An arginine stands out on an alanine-rich helical face of the target, the SlyB protein from Bacteroidota. Its long, positively charged side chain offers both a surface to pack against and a partner for polar groups. The starting design, a 73-residue minibinder, meets this face and a neighbouring loop with its second and third helices.

Target sequence: MKKTFVLLLCCGLMYTFANAQSVIPDPTLSEKAQKEILKTSKRLEERKLELIKLEKEVEDAKRIAVKKEKDAQVSADENVSAASKLNNDALDKTKARKARKKASKAADDAKDARKAAKKAKKLENNISSLQKKIQEDETRLAEMTHPALKK

Starting binder sequence: SDEELLAAREELAAEIAAAPDTTPDSVTRVNQAYIRLLKKTKNNPGPPSPKLVRRAARRYDRFLTRLFKRRRR

Structure prediction before any mutation:
């Protein structure tokens, strides 16, 4: 009875649940168990909001990585063209200078493409890690709120 | 393939090492080896090796710098 009264006052408005789970602790549970349910439910909600933010960040990072990869391909093609023109006149300093500029640009663009691809991959790994933590919290919450369903 | 990329990288390094002076022939051989390397990185649909492209381009650039140094008589 005391547990029922306290839980109804503390949990009713803050943790009115989403589709998948009840966030209102069973009032027959110990006070410690009820607090752990509320703590886990709050952390789960916070992690789901973080996931939405990370998903937007990954989408932007992937778009940038695609652009940088295209830029690196274009500058590599321009370098090939400039080097081919130098083949026609192997000691021409103007053609050599252009080939050097295109090589420097190709090197810089390749570096930028690698950095962009690594950033996108890191964010994907962060999403996978966060999804695992969310699933762990969902499982923990279900075990604490429905112990009679365990095998 | 990775084997073709490795071979092209080694060919470029060998042509640069074989060219202590920048003659028309040595510049042409280095250019051709460099062009082959860049084309193979384009035609390799696996993960690109931006590190390979960056290093090759820097070695090529450094090689061409020799054309701008004063010649010794």
């Amino acid at each position: 009875m005391k547990k029922t009264f306290v839980l109804l006052l503390c949990c009713g408005l803050m943790y009115t649940f989403a589709n998948a789970q009840s966030v209102i602790p069973d009032p027959t549970l110990s006070e410690k168990a009820q607090k752990e349910i509320l703590k886990t439910s709050k952390r789960l909600e916070e992690r789901k909001l973080e996931l939405i933010k990370l998903e937007k960040e990954v989408e932007d990072a992937k778009r940038i990585a695609v652009k940088k990869e295209k830029d690196a391909q274009v500058s590599a093609d321009e370098n090939v063209s400039a080097a081919s023109k130098l083949n026609n006149d192997a000691l021409d300093k103007t053609k050599a200078r252009k080939a050097r500029k295109k090589a420097s640009k190709a090197a810089d663009d390749a570096k930028d493409a690698r950095k962009a691809a690594k950033k996108a991959k890191k964010l994907e790994n962060n999403i996978s890690s966060l999804q695992k933590k969310i699933q762990e919290d969902e499982t923990r919450l279900a075990e604490m709120t429905h112990p009679a369903l365990k095998k | 393939s990775d084997e073709e990329l490795l071979a092209a990288r080694e060919e470029l390094a060998a042509e640069i090492a074989a060219a202590p002076d920048t003659t028309p022939d040595s510049v042409t051989r280095v250019n051709q080896a460099y062009i082959r390397l860049l084309k193979k990185t384009k035609n390799n649909p696996g993960p690109p090796s931006p590190k390979l492209v960056r290093r090759a381009a820097r070695r090529y650039d450094r090689f061409l710098t020799r054309l701008f140094k004063r010649r010794r008589r």

All structures and binding outcomes here are computed predictions, with no experiment behind them.

The arginine is target Arg100. The binder's third helix passes over it while spanning the target from Lys93 to Arg114, and the second helix covers the target from Gln73 to the loop residues Ala90 and Leu91.

## Step 1: Lys42 and Phe68

Binder Lys42 is mutated to Ile and Phe68 to Tyr. Lys42, on the second helix, lies against target Gln73 and forms a salt bridge with Asp77. Phe68, on the third, rests among target Lys93, Ala96, Arg97 and Arg100.

Against the running best, which is the starting design, predicted binding is much weaker. No reliable bound arrangement emerges, so new contacts cannot be described. Loss of the salt bridge is a plausible cause, but the two mutations are not separated.

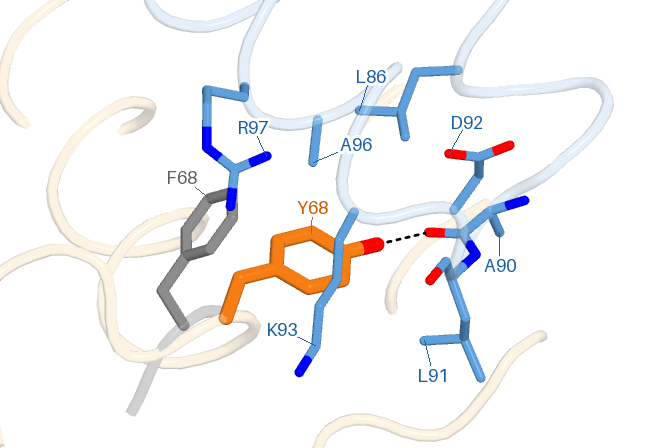
Binder Phe68 to Tyr, with the old side chain in gray, the new one in orange, and target residues including Lys93, Ala96 and Arg97 in blue. Throughout, dashed lines are the polar contacts of just the one model drawn; some don't hold up in repeat predictions, and the text doesn't count them.

## Step 2: Lys39 and Ala57

Lys39 to Asn changes a second-helix residue that only grazes target Val80. It comes with Ala57 to Arg on the third helix, where the alanine fits against target Ala103 and Ala107.

Introduced into the binder, the pair severely compromises predicted affinity. The binder can no longer be placed with confidence. Arginine may be too bulky for a spot where the helices approach through methyl groups, although Asn39 could also contribute.

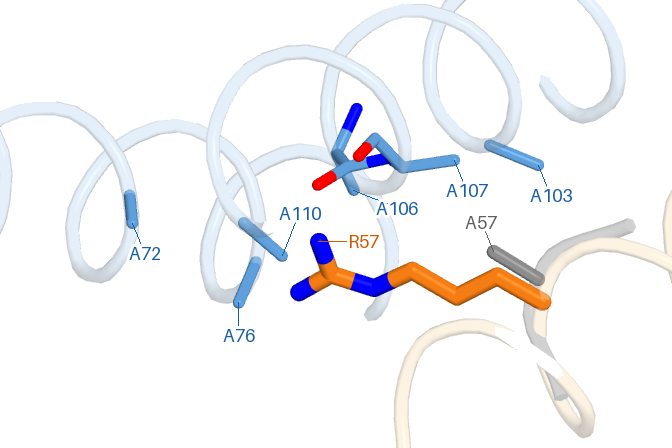
Binder Ala57 to Arg near target Ala103 and Ala107, with the variant overlaid on the earlier design's pose.

## Step 3: Pro24 and Lys42

The binder receives Pro24 to Asp and Lys42 to Tyr, at opposite ends of its second helix. Pro24 leans on target Leu91, while Lys42 meets target Gln73 and Asp77.

In this model, the mutations appear to leave the binder far worse at binding the target, and no credible complex forms. Tyrosine cannot replace the charge pairing, and aspartate brings a charge beside a hydrophobic residue. Either could be responsible.

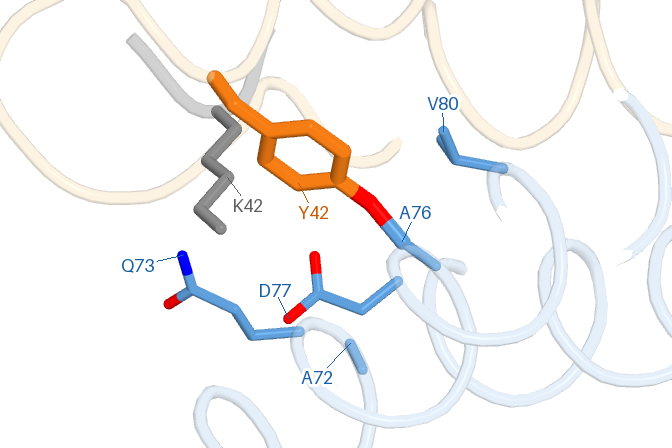
Binder Lys42 to Tyr, with target Gln73, Asp77 and Val80 among the residues drawn.

## Step 4: Tyr34 and Lys42

Tyr34 to Glu is combined with Lys42 to Val. Tyr34, midway along the binder's second helix, both lies against target Asn79 and hydrogen-bonds to it. Lys42 supplies the salt bridge to target Asp77.

Compared with the running best, the pair is predicted to bind much more weakly. Its position on the target is too uncertain to read contacts from. Losing an aromatic ring and a positive charge, while adding an acid to the helix facing target Asp77, may account for this.

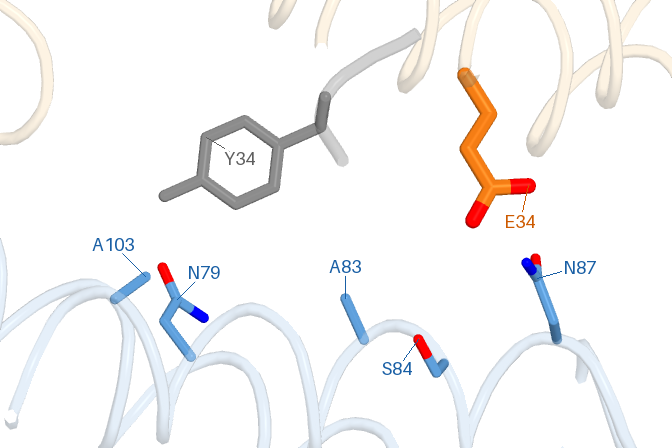
Binder Tyr34 to Glu near target Asn79 and Ala83, with the variant overlaid on the earlier design's pose.

## Step 5: Pro24 and Tyr60

Binder Pro24 and Tyr60 are both mutated to Val. Pro24 touches target Leu91, and Tyr60 reaches from the third helix to target Ala83, Ala99 and Ala103.

Together they give a predicted affinity that is greatly reduced, with no dependable pose. Valine is probably too short to fill the space that the ring occupies over those small alanines, though the effect of Val24 cannot be set apart.

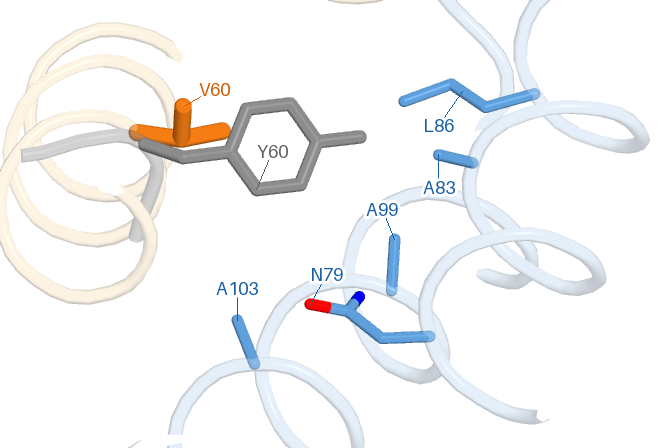
Binder Tyr60 to Val near target Ala83, Ala99 and Ala103, with the variant overlaid on the earlier design's pose.

## Step 6: Lys42

Lys42 to Ala is made alone, trimming the binder side chain that meets target Gln73 and Asp77.

The modelled binder appears far worse at binding the target. Ala42 only brushes target Gln73, and the salt bridge is gone. This isolates the lysine, and suggests that its reach and positive charge are also what Ile, Tyr and Val lack in the earlier pairs.

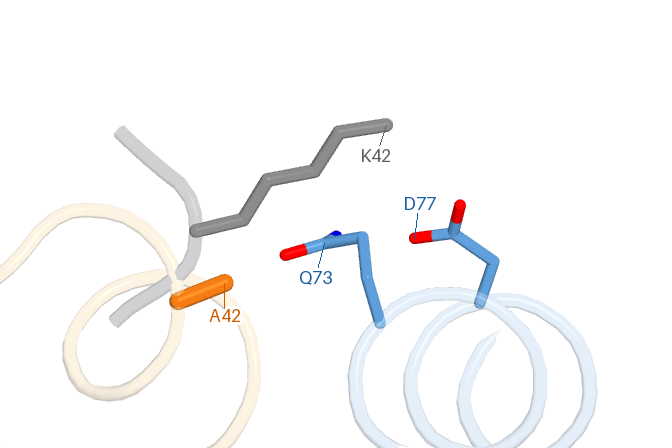
Binder Lys42 to Ala beside target Gln73 and Asp77.

## Step 7: Pro24 and Val27

Pro24 to Arg and Val27 to Glu alter the binder residues resting on target Leu91 and Ala90, respectively.

Relative to the running best, predicted binding is much weaker. Both new side chains keep those partners, and binder Tyr34 gains contact with target Ala83. However, binder Asn31 loses its hydrogen bonds to target Asn87 and the Ala83 backbone, and binder Tyr60 leaves target Ala99. Charges against this nonpolar part of the loop may shift the second helix.

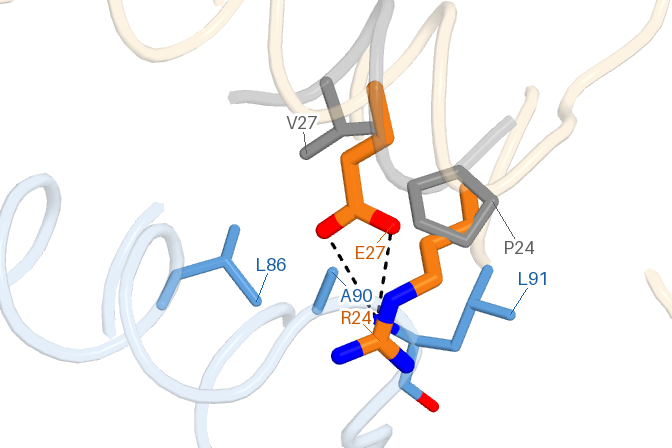
Binder Pro24 to Arg and Val27 to Glu beside target Leu86, Ala90 and Leu91.

## Step 8: Thr22

Thr22 to Asp changes a binder loop residue that has only marginal contact with target Leu91.

Introduced into the binder, it sharply lowers predicted affinity. Asp22 remains just as marginal. Binder Arg71 gains contacts with target Leu91 and Lys93, but binder Asn31 loses its hydrogen bond to the target Ala83 backbone, and binder Leu64 parts from target Leu86. These shifts do not clearly explain so large an effect.

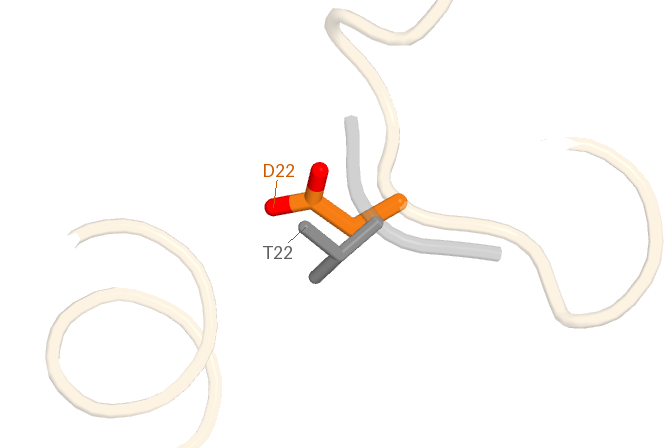
Binder Thr22 to Asp, with no target residue near enough to draw.

## Step 9: Asp61

Asp61 to Glu lengthens a third-helix side chain by one methylene group. The aspartate lies against target Arg100 and forms a salt bridge with it.

In this model, the mutation appears to leave the binder better at binding the target, and it is carried into the new running best. Glu61 contacts both target Arg100 and Ser104, without the salt bridge. Binder Tyr60 and Leu64 lose contact with target Ala99 and Leu86, respectively. The benefit probably comes from reach more than from charge.

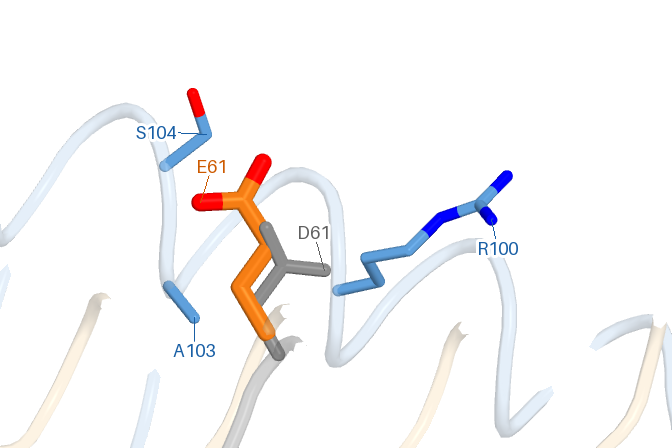
Binder Asp61 to Glu beside target Arg100, Ala103 and Ser104.

## Step 10: Gln32

Gln32 to Arg changes a second-helix residue that just skims target Asn87.

Against the running best, predicted binding is equivalent. Arg32 skims the same residue, so the added length and charge seem to find no partner. The mutation is not kept.

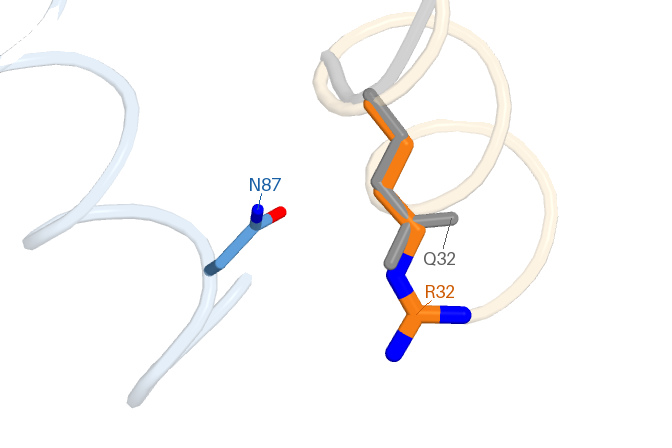
Binder Gln32 to Arg beside target Asn87.

## Step 11: Pro50 and Arg71

Pro50 to Gln and Arg71 to Leu lie toward opposite ends of the binder's third helix. Pro50 rests on target Arg114, and Arg71 has no consistent target contact.

The pair gives a predicted affinity that is improved, and both join Glu61 in the running best. Gln50 hydrogen-bonds to target Glu69 and the Arg114 backbone while lying against Ala113 and Arg114. Leu71 settles against target Leu91 and Lys93. Elsewhere, binder Ile35 gains target Val80, while binder Asn31 and Phe68 give up some packing. Securing the helix with polar contacts at one end and nonpolar ones at the other is a likely explanation, but neither mutation can be credited alone.

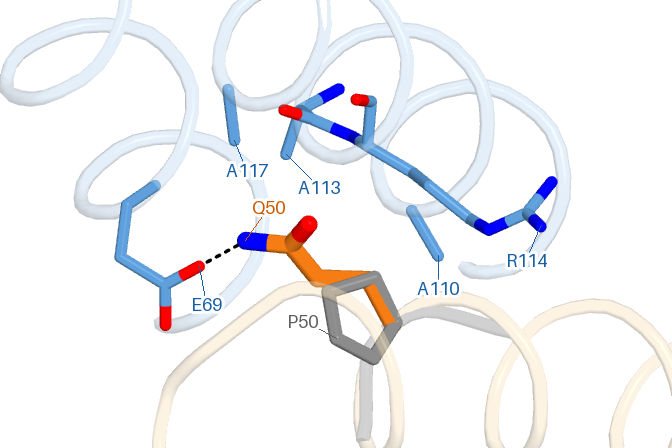
Binder Pro50 to Gln, with target Glu69, Ala113 and Arg114 among the residues drawn.

## Step 12: Arg70 and Leu71

Arg70 to Tyr and Leu71 to Pro change neighbours near the binder's C-terminus. Arg70 scarcely reaches target Leu91, whereas Leu71 sits against target Leu91 and Lys93.

The modelled binder appears no better or worse at binding the target, and neither mutation is retained. Tyr70 lies along target Lys93, Ala96, Arg97 and Arg100, hydrogen-bonding to the backbones of Lys93 and Arg97. The Pro71 backbone accepts a hydrogen bond from target Arg100. These gains may merely offset the lost leucine packing and other small losses.

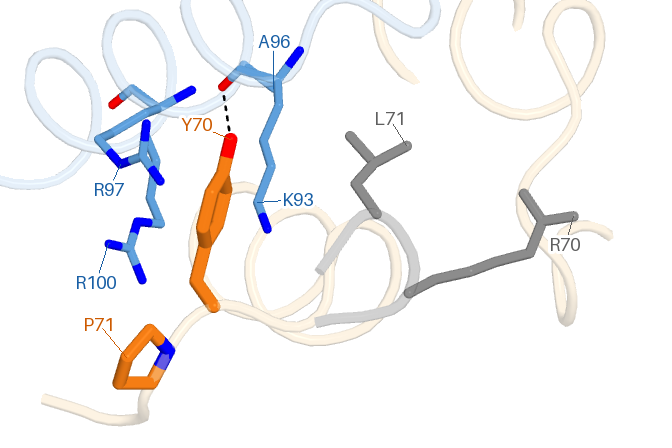
Binder Arg70 to Tyr and Leu71 to Pro beside target Lys93, Ala96, Arg97 and Arg100, with the old binder overlaid on the new pose.

## Step 13: Asp21

Asp21 to Glu lengthens a binder loop residue with no persistent contact to the target.

Predicted binding matches that of the running best, which stays unchanged. Glu21 also finds no steady partner, which probably explains the result, although the backbone of binder Leu71 gains a hydrogen bond to target Lys93.

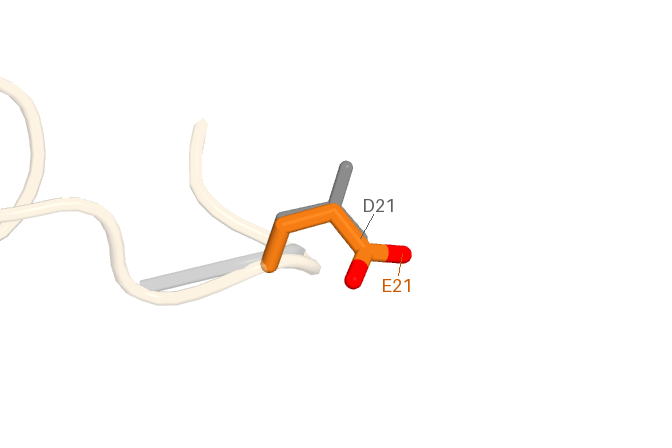
Binder Asp21 to Glu, with no target residue within drawing distance.

## Step 14: Pro24 and Glu61

Pro24 to Gly removes the binder ring that touches target Leu91. Alongside it, Glu61 to Tyr replaces the side chain spanning target Arg100 and Ser104.

With both introduced, predicted affinity is conserved, and neither is kept. Gly24 makes only faint contact with target Ala90 and Leu91. Tyr61 covers the same residues as the glutamate, while binder Arg58 loses its contacts with target Ser104, Ala107 and Asp108. The result fits the idea that position 61 needs reach more than charge, and suggests that Pro24 is not essential.

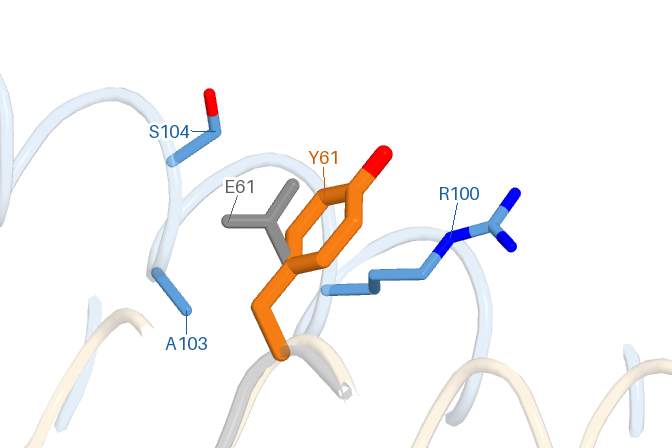
Binder Glu61 to Tyr beside target Arg100, Ala103 and Ser104.

## Step 15: Val53 and Arg70

Val53 to Leu and Arg70 to Glu are both on the binder's third helix. Val53 rests on target Ala110, and Arg70 grazes target Leu91.

In this model, the pair appears to leave binding about the same and is not carried forward. Leu53 covers target Ala106 as well as Ala110, and Glu70 has no stable contact. The hydrogen bond to target Ser104 passes from binder Arg58 to Glu61, and binder Ile35 leaves target Val80. Small gains and losses seem to cancel.

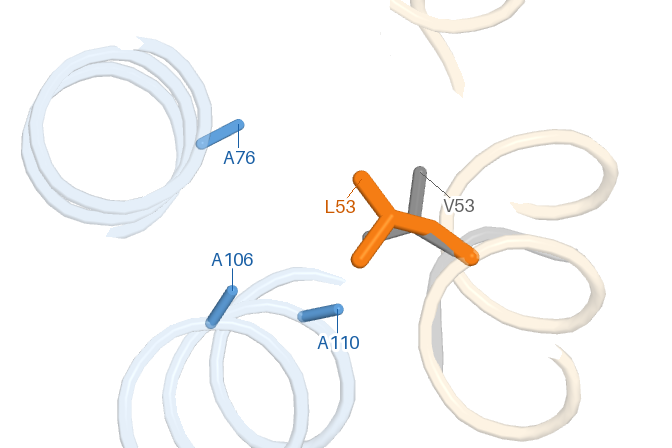
Binder Val53 to Leu beside target Ala76, Ala106 and Ala110.

## Step 16: Leu67

Leu67 to Ala shortens a third-helix side chain that lightly touches target Ala90, Leu91 and Ala96.

Set against the running best, the variant is equivalent in predicted binding and does not replace it. Ala67 makes no lasting contact, and packing elsewhere shifts modestly. The leucine's glancing contacts probably contribute little.

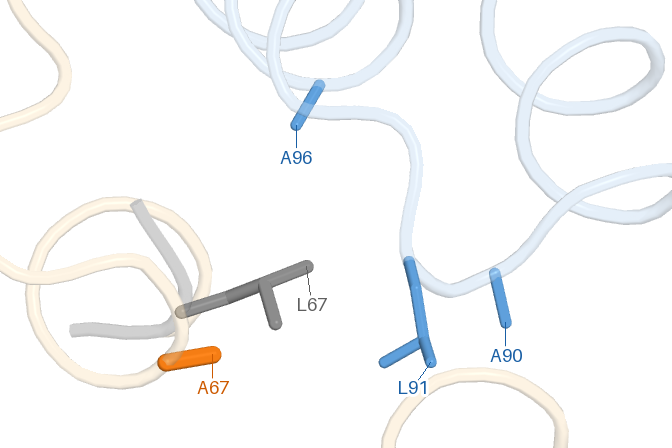
Binder Leu67 to Ala near target Ala90, Leu91 and Ala96.

## Step 17: Arg54

Arg54 to Glu reverses a charge on the binder's third helix. The arginine lies against target Ala107 and Lys111, close to the lysine's own positive charge.

Introduced into the binder, the reversal conserves predicted affinity, and it is not kept. Glu54 still touches target Lys111 and forms a salt bridge with Arg114, but no longer meets Ala107. Binder Arg58 also loses its hydrogen bond to target Ser104. These losses may balance the more favorable charge pairing.

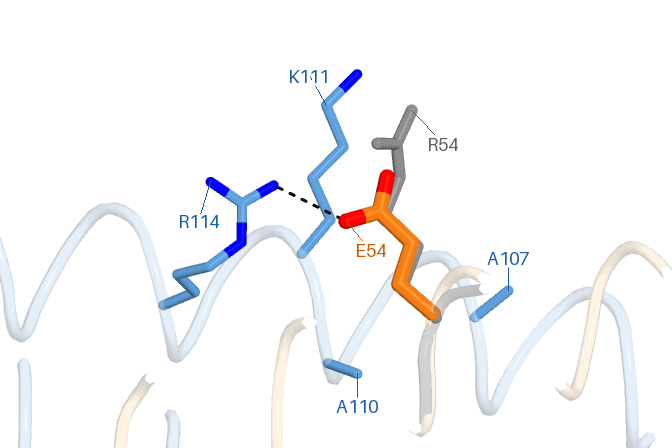
Binder Arg54 to Glu beside target Ala107, Ala110, Lys111 and Arg114.

## Step 18: Leu64

Leu64 to Phe enlarges a third-helix residue seated on target Ala99 and Arg100.

The modelled binder appears to bind neither better nor worse, so leucine stays. Phe64 keeps both contacts and adds target Leu86 and Ala96, while binder Arg58 and Thr65 lose their hydrogen bonds to target Ser104 and Arg100. The site seems to accommodate a ring at some cost to nearby polar contacts.

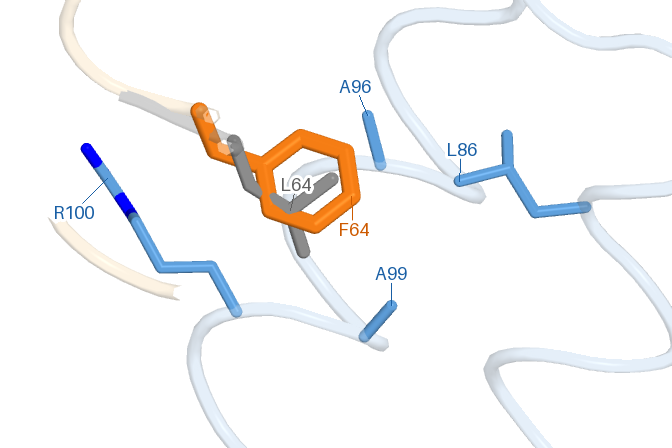
Binder Leu64 to Phe beside target Leu86, Ala96, Ala99 and Arg100.

## Step 19: Thr65

Thr65 to Glu replaces a third-helix residue that hydrogen-bonds to target Arg100.

Compared with the running best, predicted binding is equivalent, and the mutation is not adopted. Glu65 lies against target Arg100 and forms a salt bridge with it. As at position 61, a charge pair with this arginine appears to offer no special advantage, perhaps because water competes for both charges.

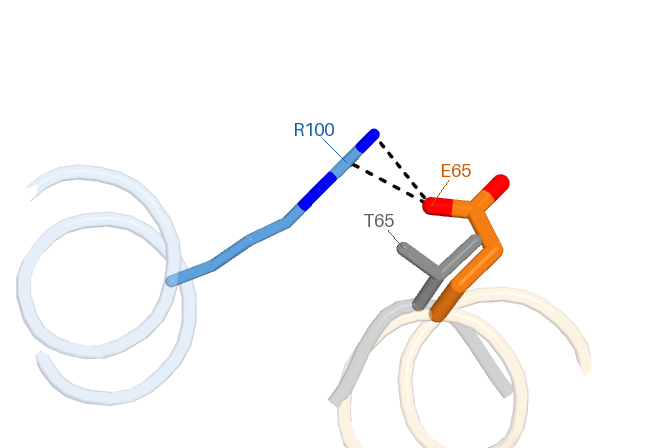
Binder Thr65 to Glu beside target Arg100.

## The resulting design

The overall best is the design from step 11, carrying Pro50 to Gln, Asp61 to Glu and Arg71 to Leu. It is predicted to bind far better than the start, and its interface is modelled with confidence.

Final binder sequence: SDEELLAAREELAAEIAAAPDTTPDSVTRVNQAYIRLLKKTKNNPGPPSQKLVRRAARRYERFLTRLFKRLRR

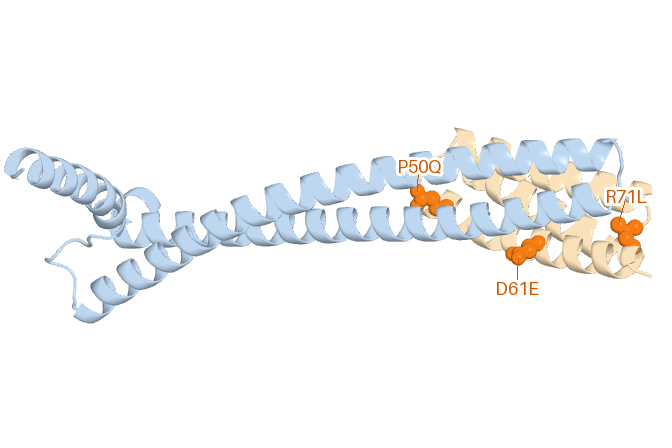
The whole final complex, with the target in pale blue, the binder in pale orange, and binder Gln50, Glu61 and Leu71 as orange spheres.

On the binder's second helix, the predictions most clearly favor a long, positive side chain at position 42, where lysine pairs with target Asp77. Binder Asn31 and Tyr34 supply hydrogen bonds to target Asn87 and Asn79, and binder Val27, Ile35 and Leu38 provide nonpolar packing.

On the third helix, they favor a side chain at position 61 long enough to span target Arg100 and Ser104, whether glutamate or tyrosine. They also favor the combination of a hydrogen-bonding Gln50 near target Glu69 and a hydrophobic Leu71 near target Leu91. A small residue at binder position 57 and a large aromatic one at 60 appear to suit the target's alanines, though that evidence comes only from paired mutations. Binder positions 53 and 64 accept somewhat larger hydrophobic residues, and 21, 32, 54, 65, 67 and 70 tolerate the changes tried.

The predictions argue against replacing binder Lys42 or placing aspartate at position 22. Less certainly, they disfavor charges facing target Ala90 and Leu91, bulk at binder position 57, and removal of the binder's rings at 34 and 60. New salt bridges to target Arg100 or Arg114 bring no predicted gain by themselves.